# Nanobody design review: phosphoribosyl-ATP pyrophosphatase

Target, a bacterial phosphoribosyl-ATP pyrophosphatase: MKQDILNSLDEILEQRKQASPDDSYTAKLFNDGIDSILKKVGEEATETVIASKSGKSADIIHEIADLWFHTLVLLKYHGLDSNDVLQELEGRFGLSGLEEKANRKK

Starting nanobody: QVQLQESGGGLVQAGGSLRLSCAVSGIPIRKANMYWYRQAPGKQRELVAIIYDDGSTKYADSAKGRFTISRDNTKNTVYLQMDNLKPEDTAVYYCNAPYQVFSYWGQGTQVTVSS

In silico complex, binder last:
Amino acid sequence: MKQDILNSLDEILEQRKQASPDDSYTAKLFNDGIDSILKKVGEEATETVIASKSGKSADIIHEIADLWFHTLVLLKYHGLDSNDVLQELEGRFGLSGLEEKANRKK
Amino acid sequence: QVQLQESGGGLVQAGGSLRLSCAVSGIPIRKANMYWYRQAPGKQRELVAIIYDDGSTKYADSAKGRFTISRDNTKNTVYLQMDNLKPEDTAVYYCNAPYQVFSYWGQGTQVTVSS
């Protein structure tokens, strides 16, 4: 399940809050504060638009991955993580994947 | 895959100049903070210069006034111009890109300054 990658990224980002800004890209984002993180999110959203207009699938995937990464940094800054967003999205379907998993464990 | 390749090192007399290059593939350097480090034999690796994604720069005290970090985003290449070189500048120089959850390193280029 691809959620393991998001969980791993969330854990690494938590560790990077305490890392040296001189040695870690994400530690520098946390150290510089929310406005730096927000700037990166906006920039990557713009890059995603540009990549989509070019139509190269690899570029689109690359820029969406960069955008997702910086949204994970934003979530972590606010004490949230990817699971909070996944629960929101699952709720929009009416039945969550957690309910399906619980039914299988019975 | 991200790769960093340094070049431009060599032997130079004290007072001379060298320009190091770091060619980067796999990430656009306009999105990264780019670093130069150096390591002399028997010493710890030390920071020399940083160029941030917004184009601002930072230098170690040992480099100020003599070294200039720059970049060319269209060539995806970072440079270190080293002027007025001294024997104590002798070291292997490394290009470094901490990006997202990883930190990428080149293999280094040797700079040797003879007196």

The site spans the target's helical residues Leu9, Ile12, Arg16 and Phe69, a loop from Pro21 to Ser24, the adjoining Tyr25 and Lys28, and a charged surface formed by Lys40, Glu44, Glu47, Glu63 and Asp66.

All structures and binding effects here come from computation, not experiment. Numbering is sequential along each chain, with no antibody scheme. Each variant is built on, and compared with, the best design so far, called the incumbent. Substitutions are always in the nanobody, and the residues they contact belong to the target.

## 1. Tyr35 to Lys, Val101 to Ile

In CDR1, Tyr35 rests on target Asp22 and hydrogen-bonds to its backbone. In CDR3, Val101 lies against Leu9, Ile12 and Phe69, with a backbone hydrogen bond to Arg16.

Due to these substitutions, the predicted interaction is reinforced, and the variant becomes the incumbent. Lys35 keeps the hydrogen bond but not the packing, while Ile101 retains valine's partners. Its extra carbon may fill the hydrophobic patch better, though neither change is isolated.

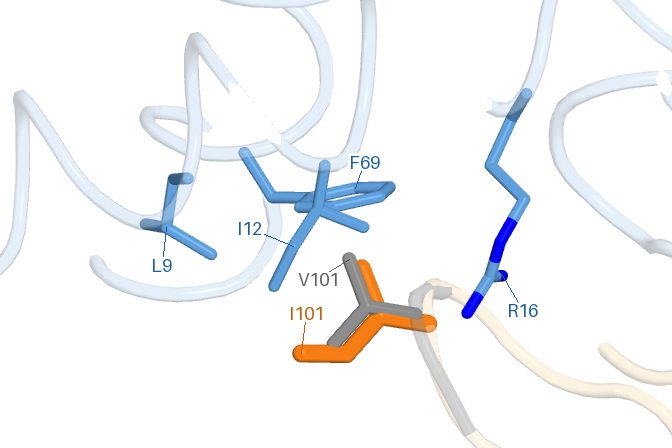
Val101 to Ile beside target Leu9, Ile12, Arg16 and Phe69, with the old side chain gray, the new one orange and target residues blue. Dashes in these pictures mark polar contacts in a single prediction; the description keeps to bonds found in a majority of the models.

## 2. Asn33 to Phe, Lys35 to Tyr, Pro98 to Asn

Asn33 in CDR1 grazes target Tyr25 and Lys28, Lys35 bonds to the Asp22 backbone, and Pro98 in CDR3 rests on Tyr25.

Bottom line on this trio: improved predicted binding, and all three carry forward. Phe33 covers Ser24, Tyr25 and Lys28, Tyr35 keeps the backbone bond, and Asn98 only brushes Asp23 and Tyr25. Added aromatic surface or a less constrained CDR3 could each contribute.

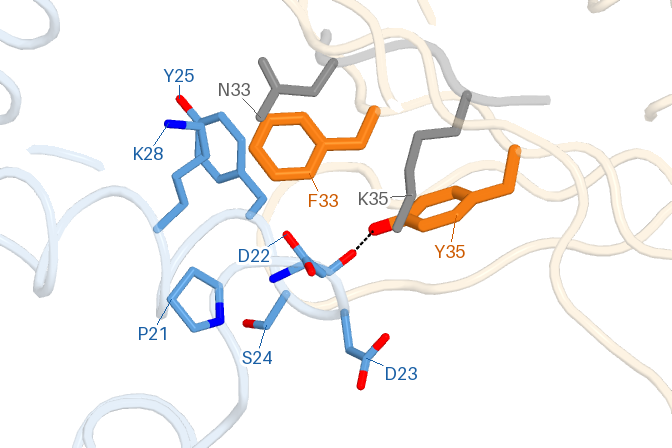
Asn33 to Phe and Lys35 to Tyr beside target Pro21 through Tyr25 and Lys28.

## 3. Ile101 to Leu

Ile101 sits against target Leu9, Ile12 and Phe69.

With this substitution applied, binding is predicted to be reduced, so isoleucine stays. Leu101 keeps Ile12, Phe69 and the backbone bond, but lies against Arg16 instead of Leu9. The two side chains are isomers, which suggests that shape matters: branching next to the backbone may suit this patch.

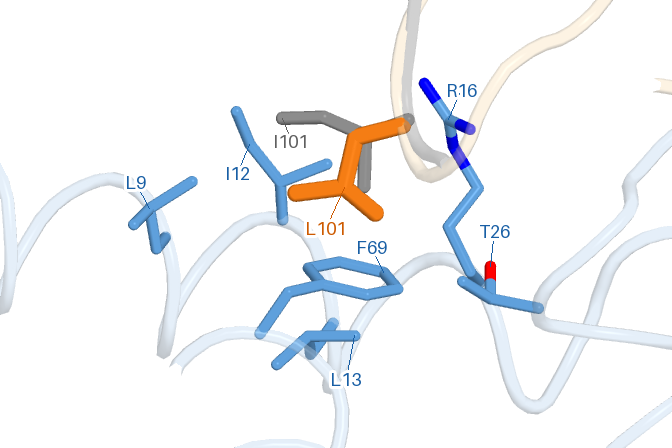
Ile101 to Leu among target Leu9, Ile12, Arg16 and Phe69.

## 4. Pro28 to Leu, Lys31 to Leu, Tyr52 to Pro

In CDR1, Pro28 skims target His62, and Lys31 forms salt bridges with Glu44, Glu47, Glu63 and Asp66. In CDR2, Tyr52 hydrogen-bonds to Asp22 and leans on Lys28.

Due to these changes, the modelled interaction is severely undermined, and the incumbent stands. No reliable bound arrangement emerges, so new contacts cannot be described. Leucine cannot balance the acidic cluster and proline may distort CDR2, but their effects are inseparable here.

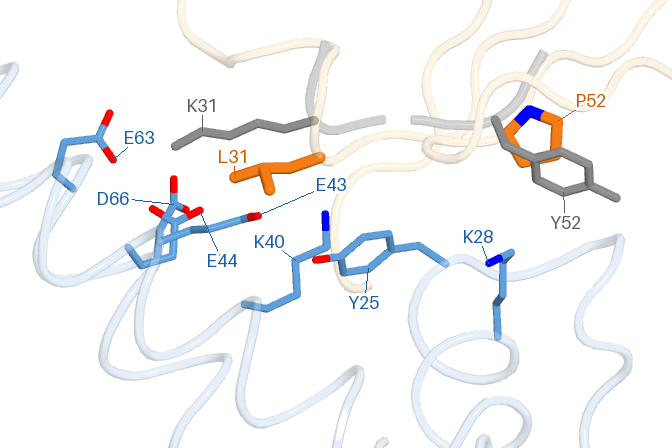
Lys31 to Leu and Tyr52 to Pro, with target Lys28, Glu44, Glu63 and Asp66.

## 5. Tyr99 to Ser

Tyr99 in CDR3 hydrogen-bonds to target Asp66.

Bottom line on serine: predicted binding essentially unaffected, and the incumbent is kept. Ser99 has no lasting partner, while neighbouring Asn98 gains hydrogen bonds to the backbone of target Asp23 and Tyr25. Either these compensate, or the tyrosine's bond is worth little.

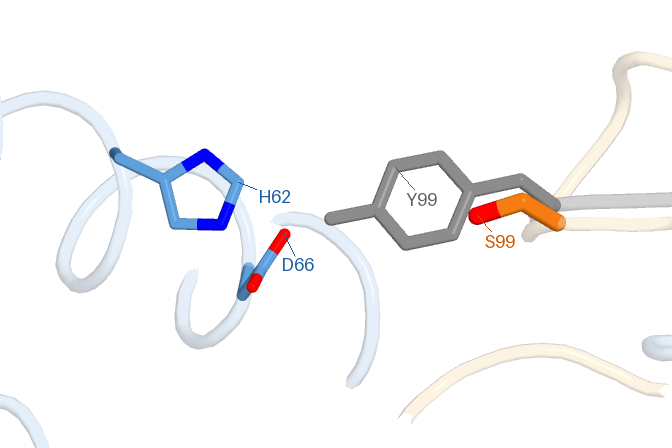
Tyr99 to Ser near target His62 and Asp66.

## 6. Phe33 to Asn, Tyr52 to Phe

Phe33 covers target Ser24, Tyr25 and Lys28. Tyr52 also rests on Lys28 and hydrogen-bonds to Asp22.

With both applied, predicted binding is enhanced, giving a new incumbent. Asn33 makes only glancing contact, Phe52 keeps Lys28 without the hydrogen bond, and the nanobody's Asp54 gains a salt bridge to Lys28. Perhaps that lysine is better accommodated beside one ring than two.

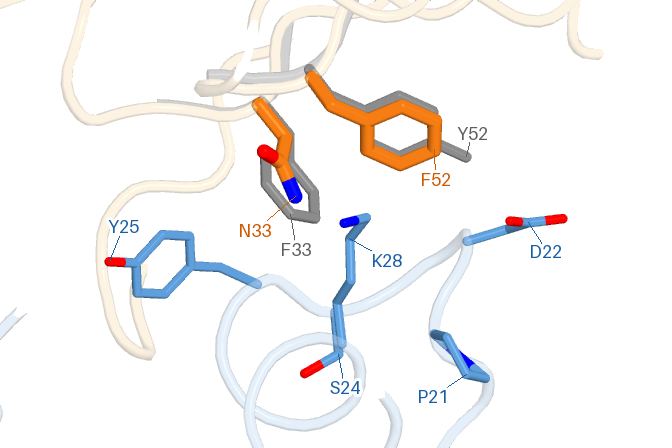
Phe33 to Asn and Tyr52 to Phe near target Asp22, Ser24, Tyr25 and Lys28.

## 7. Lys31 to Phe, Asn98 to Asp

Lys31 pairs with target Glu44, Glu47, Glu63 and Asp66, while Asn98 lightly touches Asp23, Ser24 and Tyr25.

Due to this pair, the computed interaction is greatly weakened, and neither is kept. Phe31 merely rests on Glu44. Asp98 meets Ser24 and bonds to the Tyr25 backbone, and nanobody residues 33, 52 and 53 gain packing. The likeliest cause is the loss of a positive charge among clustered carboxylates.

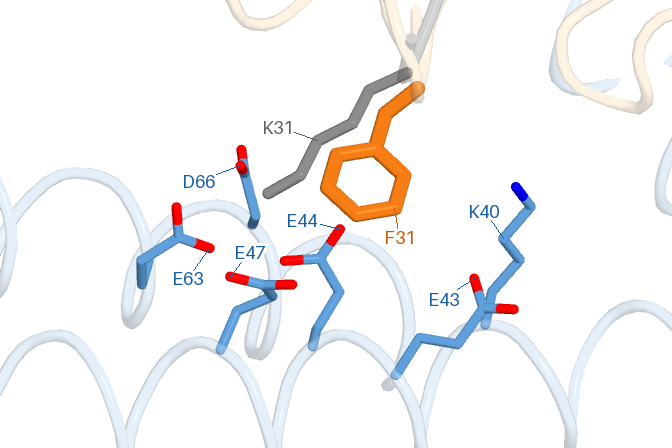
Lys31 to Phe facing target Glu44, Glu47, Glu63 and Asp66.

## 8. Phe52 to Gln

Phe52 lies against target Lys28.

Bottom line on glutamine: poorer predicted binding, so Phe52 remains. Gln52 still reaches Lys28, but a flexible amide probably covers the lysine's hydrocarbon stem less well than a flat ring does.

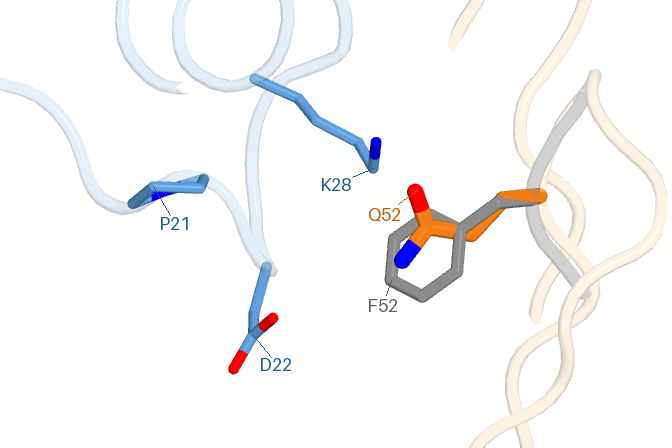
Phe52 to Gln beside target Pro21, Asp22 and Lys28.

## 9. Arg30 to Ser, Phe52 to Ser

Arg30 in CDR1 forms a salt bridge with target Glu47, and Phe52 rests on Lys28.

With the serines in place, binding is expected to be much reduced, and the incumbent holds. Ser30 has no stable contact and Ser52 scarcely reaches Lys28. Charge pairing and packing disappear together, so their shares of the loss are unknown.

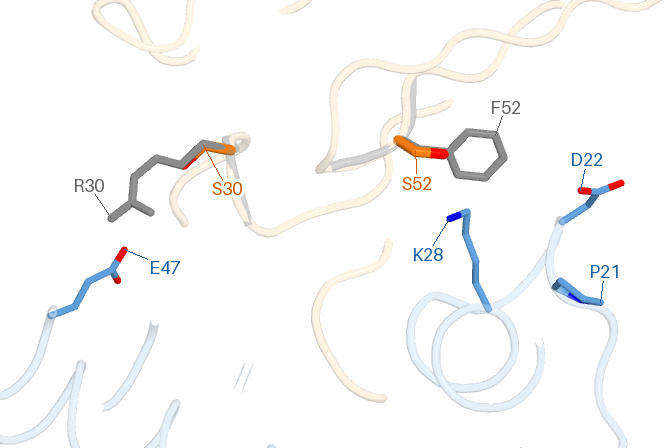
Arg30 to Ser and Phe52 to Ser, with target Asp22, Lys28 and Glu47.

## 10. Asn98 to Ser

Asn98 brushes target Asp23, Ser24 and Tyr25.

Due to this substitution, the predicted interaction hardly changes, and Asn98 stays. Ser98 hydrogen-bonds to the Tyr25 backbone. Elsewhere in the nanobody, Asn33 settles on target Tyr25 and the Gln100 backbone bonds to Thr26, while Asp54 loses Lys28. These exchanges may roughly cancel.

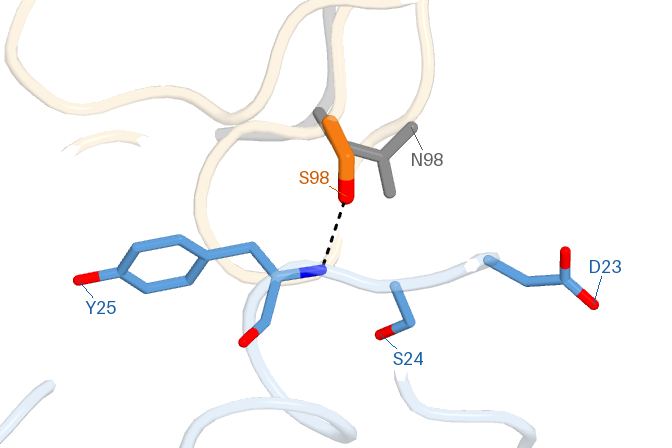
Asn98 to Ser beside target Asp23, Ser24 and Tyr25.

## 11. Asn98 to Asp, Ile101 to Val

Asn98 grazes target Asp23 through Tyr25, and Ile101 contacts Leu9, Ile12 and Phe69.

Bottom line on the pair: predicted binding about the same, with no change of incumbent. Asp98 bonds to the Tyr25 backbone, Val101 loses Leu9, and the nanobody's Phe52 and Asp53 gain packing on Asp22 and Tyr25 respectively. Aspartate's acceptability here points toward Lys31 as the main loss in variant 7.

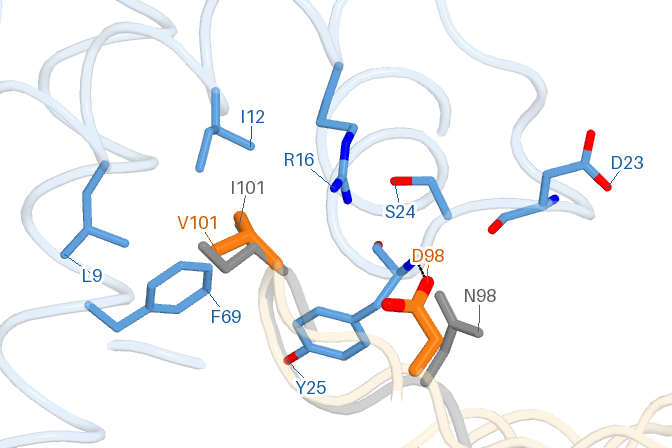
Asn98 to Asp and Ile101 to Val, with target Leu9, Ile12, Tyr25 and Phe69.

## 12. Tyr99 to Phe

The hydroxyl of Tyr99 hydrogen-bonds to target Asp66.

With this substitution applied, modelled binding is enhanced, and Phe99 joins the incumbent. The ring only skims Asp66, and the nanobody's Asp54 loses its salt bridge to Lys28, so the contacts do not explain the gain. Possibly the hydroxyl costs more to strip of water than its bond repays, while the ring offers support that serine lacks.

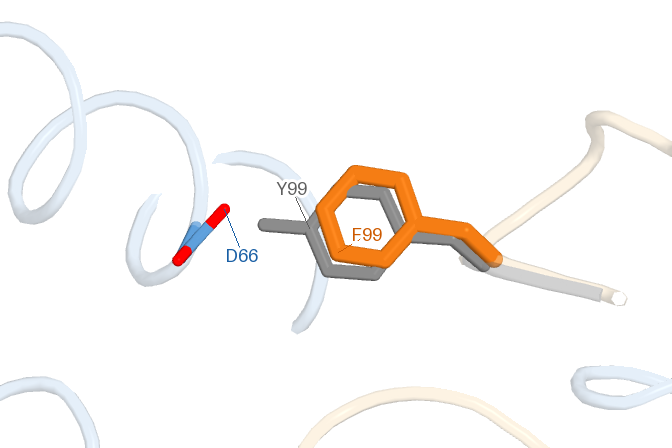
Tyr99 to Phe beside target Asp66.

## 13. Asn98 to Gly, Phe99 to Tyr

In this incumbent, Asn98 hydrogen-bonds to the backbone of target Tyr25, and Phe99 lightly touches Asp66.

Due to these substitutions, the predicted interaction is undermined, and both are dropped. Gly98 only grazes Tyr25, while Tyr99 regains the Asp66 bond. Reversing the previous gain could account for the decline, so glycine's own cost is uncertain.

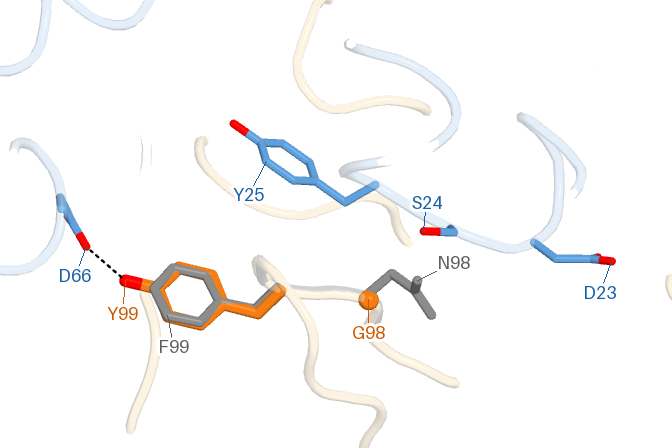
Asn98 to Gly and Phe99 to Tyr, with target Asp23, Ser24, Tyr25 and Asp66.

## 14. Ile50 to Val, Phe52 to Tyr, Ile101 to Leu

Ile50 in CDR2 rests on target Asp22, Phe52 on Lys28, and Ile101 on Leu9, Ile12 and Phe69.

Bottom line on these three: far poorer predicted binding, leaving the incumbent in place. Val50 and the nanobody's Lys58 both lose their packing on Asp22, while Tyr52 retains Lys28. Leu101 exchanges Leu9 for Arg16 and Thr26, and the nanobody's Gln100 gains a backbone bond to Thr26. A looser hold on the loop may compound leucine's earlier penalty.

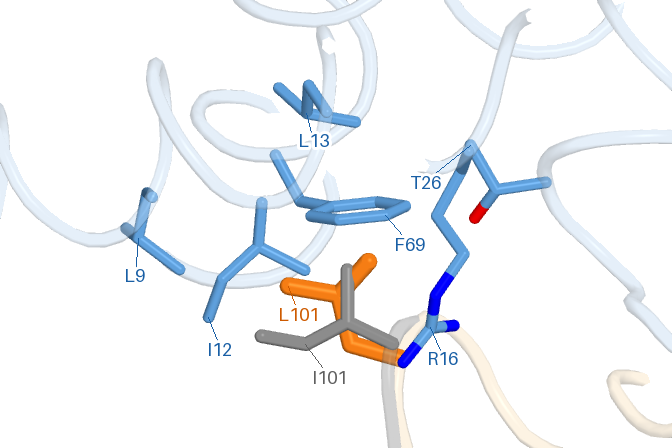
Ile101 to Leu among target Leu9, Ile12, Arg16, Thr26 and Phe69.

## 15. Ile50 to Asn, Ile101 to Glu

Ile50 contacts target Asp22, and Ile101 occupies the Leu9, Ile12 and Phe69 patch.

With both applied, predicted binding is sharply reduced, and neither carries forward. Glu101 gains a salt bridge to Arg16 and a hydrogen bond to Thr26, but loses Leu9. Asn50 has no stable partner, and the nanobody also loses Tyr35's packing on Asp22 and Asn98's bond to Tyr25. The new polar bonds probably cannot offset a charge against hydrophobic residues and a loosened loop.

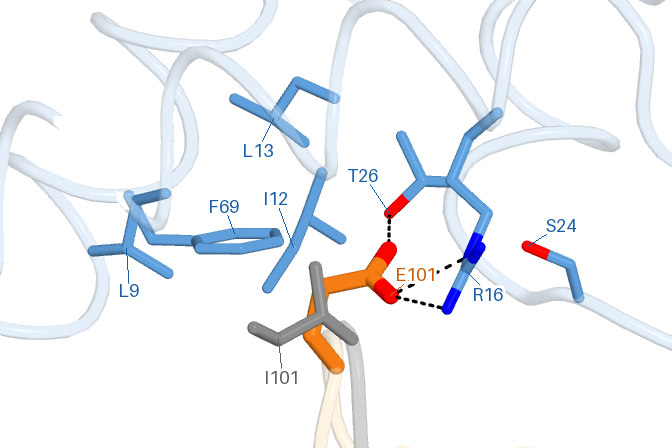
Ile101 to Glu among target Leu9, Ile12, Arg16, Thr26 and Phe69.

## 16. Asn33 to Ser, Ile101 to Val

Asn33 skims target Tyr25 and Lys28, while Ile101 meets Leu9, Ile12 and Phe69.

Due to this pair, the computed interaction shifts very little, and the incumbent remains. Ser33 grazes Tyr25, and Val101 trades Leu9 for Leu13. The nanobody's Asp53, Asp54 and Asn98 pick up contacts with Tyr25, Lys28 and Ser24 respectively. Valine again seems tolerated without Leu9, suggesting that leucine's drawback is its branching rather than that missing contact.

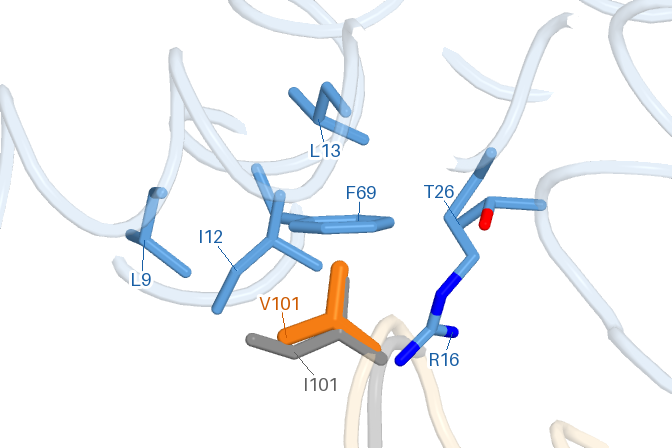
Ile101 to Val among target Leu9, Ile12, Leu13 and Phe69.

## 17. Asn33 to Phe, Ile50 to Val

Asn33 lightly touches target Tyr25 and Lys28, and Ile50 rests on Asp22.

Bottom line on these substitutions: poorer predicted binding, so both are set aside. Phe33 again covers Ser24, Tyr25 and Lys28, while Val50 falls short of Asp22. The ring's added contact apparently does not make up for that loss, and may itself be unhelpful.

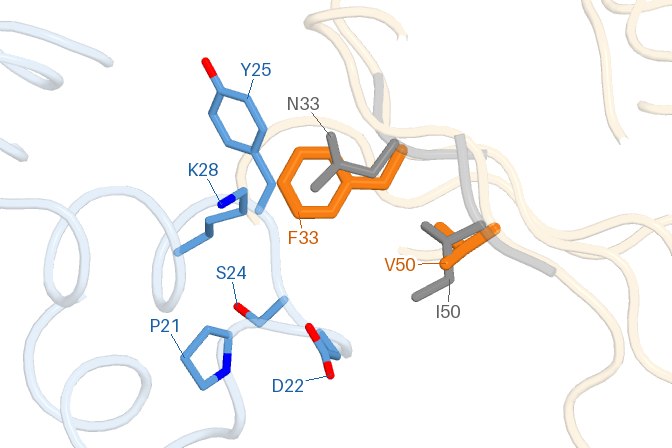
Asn33 to Phe and Ile50 to Val near target Asp22, Ser24, Tyr25 and Lys28.

## The best design and what the target favors

Variant 12 is the best overall: QVQLQESGGGLVQAGGSLRLSCAVSGIPIRKANMYWYRQAPGKQRELVAIIFDDGSTKYADSAKGRFTISRDNTKNTVYLQMDNLKPEDTAVYYCNANFQIFSYWGQGTQVTVSS

It differs from the start by Tyr52 to Phe, Pro98 to Asn, Tyr99 to Phe and Val101 to Ile. Its predicted binding is far better, and its interface is modelled with confidence.

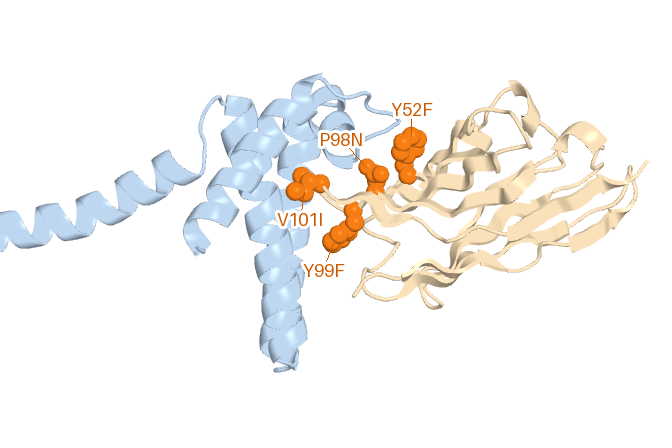
The final complex, with the target pale blue, the nanobody pale orange and side chains that differ from the start as orange spheres.

The predictions favor positive charge facing the target's acidic surface: Lys31 toward Glu44, Glu47, Glu63 and Asp66, and Arg30 toward Glu47. Every variant removing either fares much worse, though always with other changes. The nanobody's Asp53 pairs with Lys40, and its Gln100 meets Asp66 and Phe69, but neither is varied.

Target Asp22 is held by the nanobody's Tyr35, Ile50 and Lys58, and every replacement of Ile50 accompanies a predicted loss. Phenylalanine is favored at nanobody position 52, against Lys28, and at 99, near Asp66. The Leu9, Ile12 and Phe69 patch favors a beta-branched hydrophobic residue at 101, either isoleucine or valine. Small polar side chains suffice at 33 and 98.

The predictions argue against hydrophobic residues at 31, shorter ones at 50, non-aromatic ones at 52, and leucine or glutamate at 101. An added hydrogen bond or salt bridge is not, by itself, a sign of better predicted binding.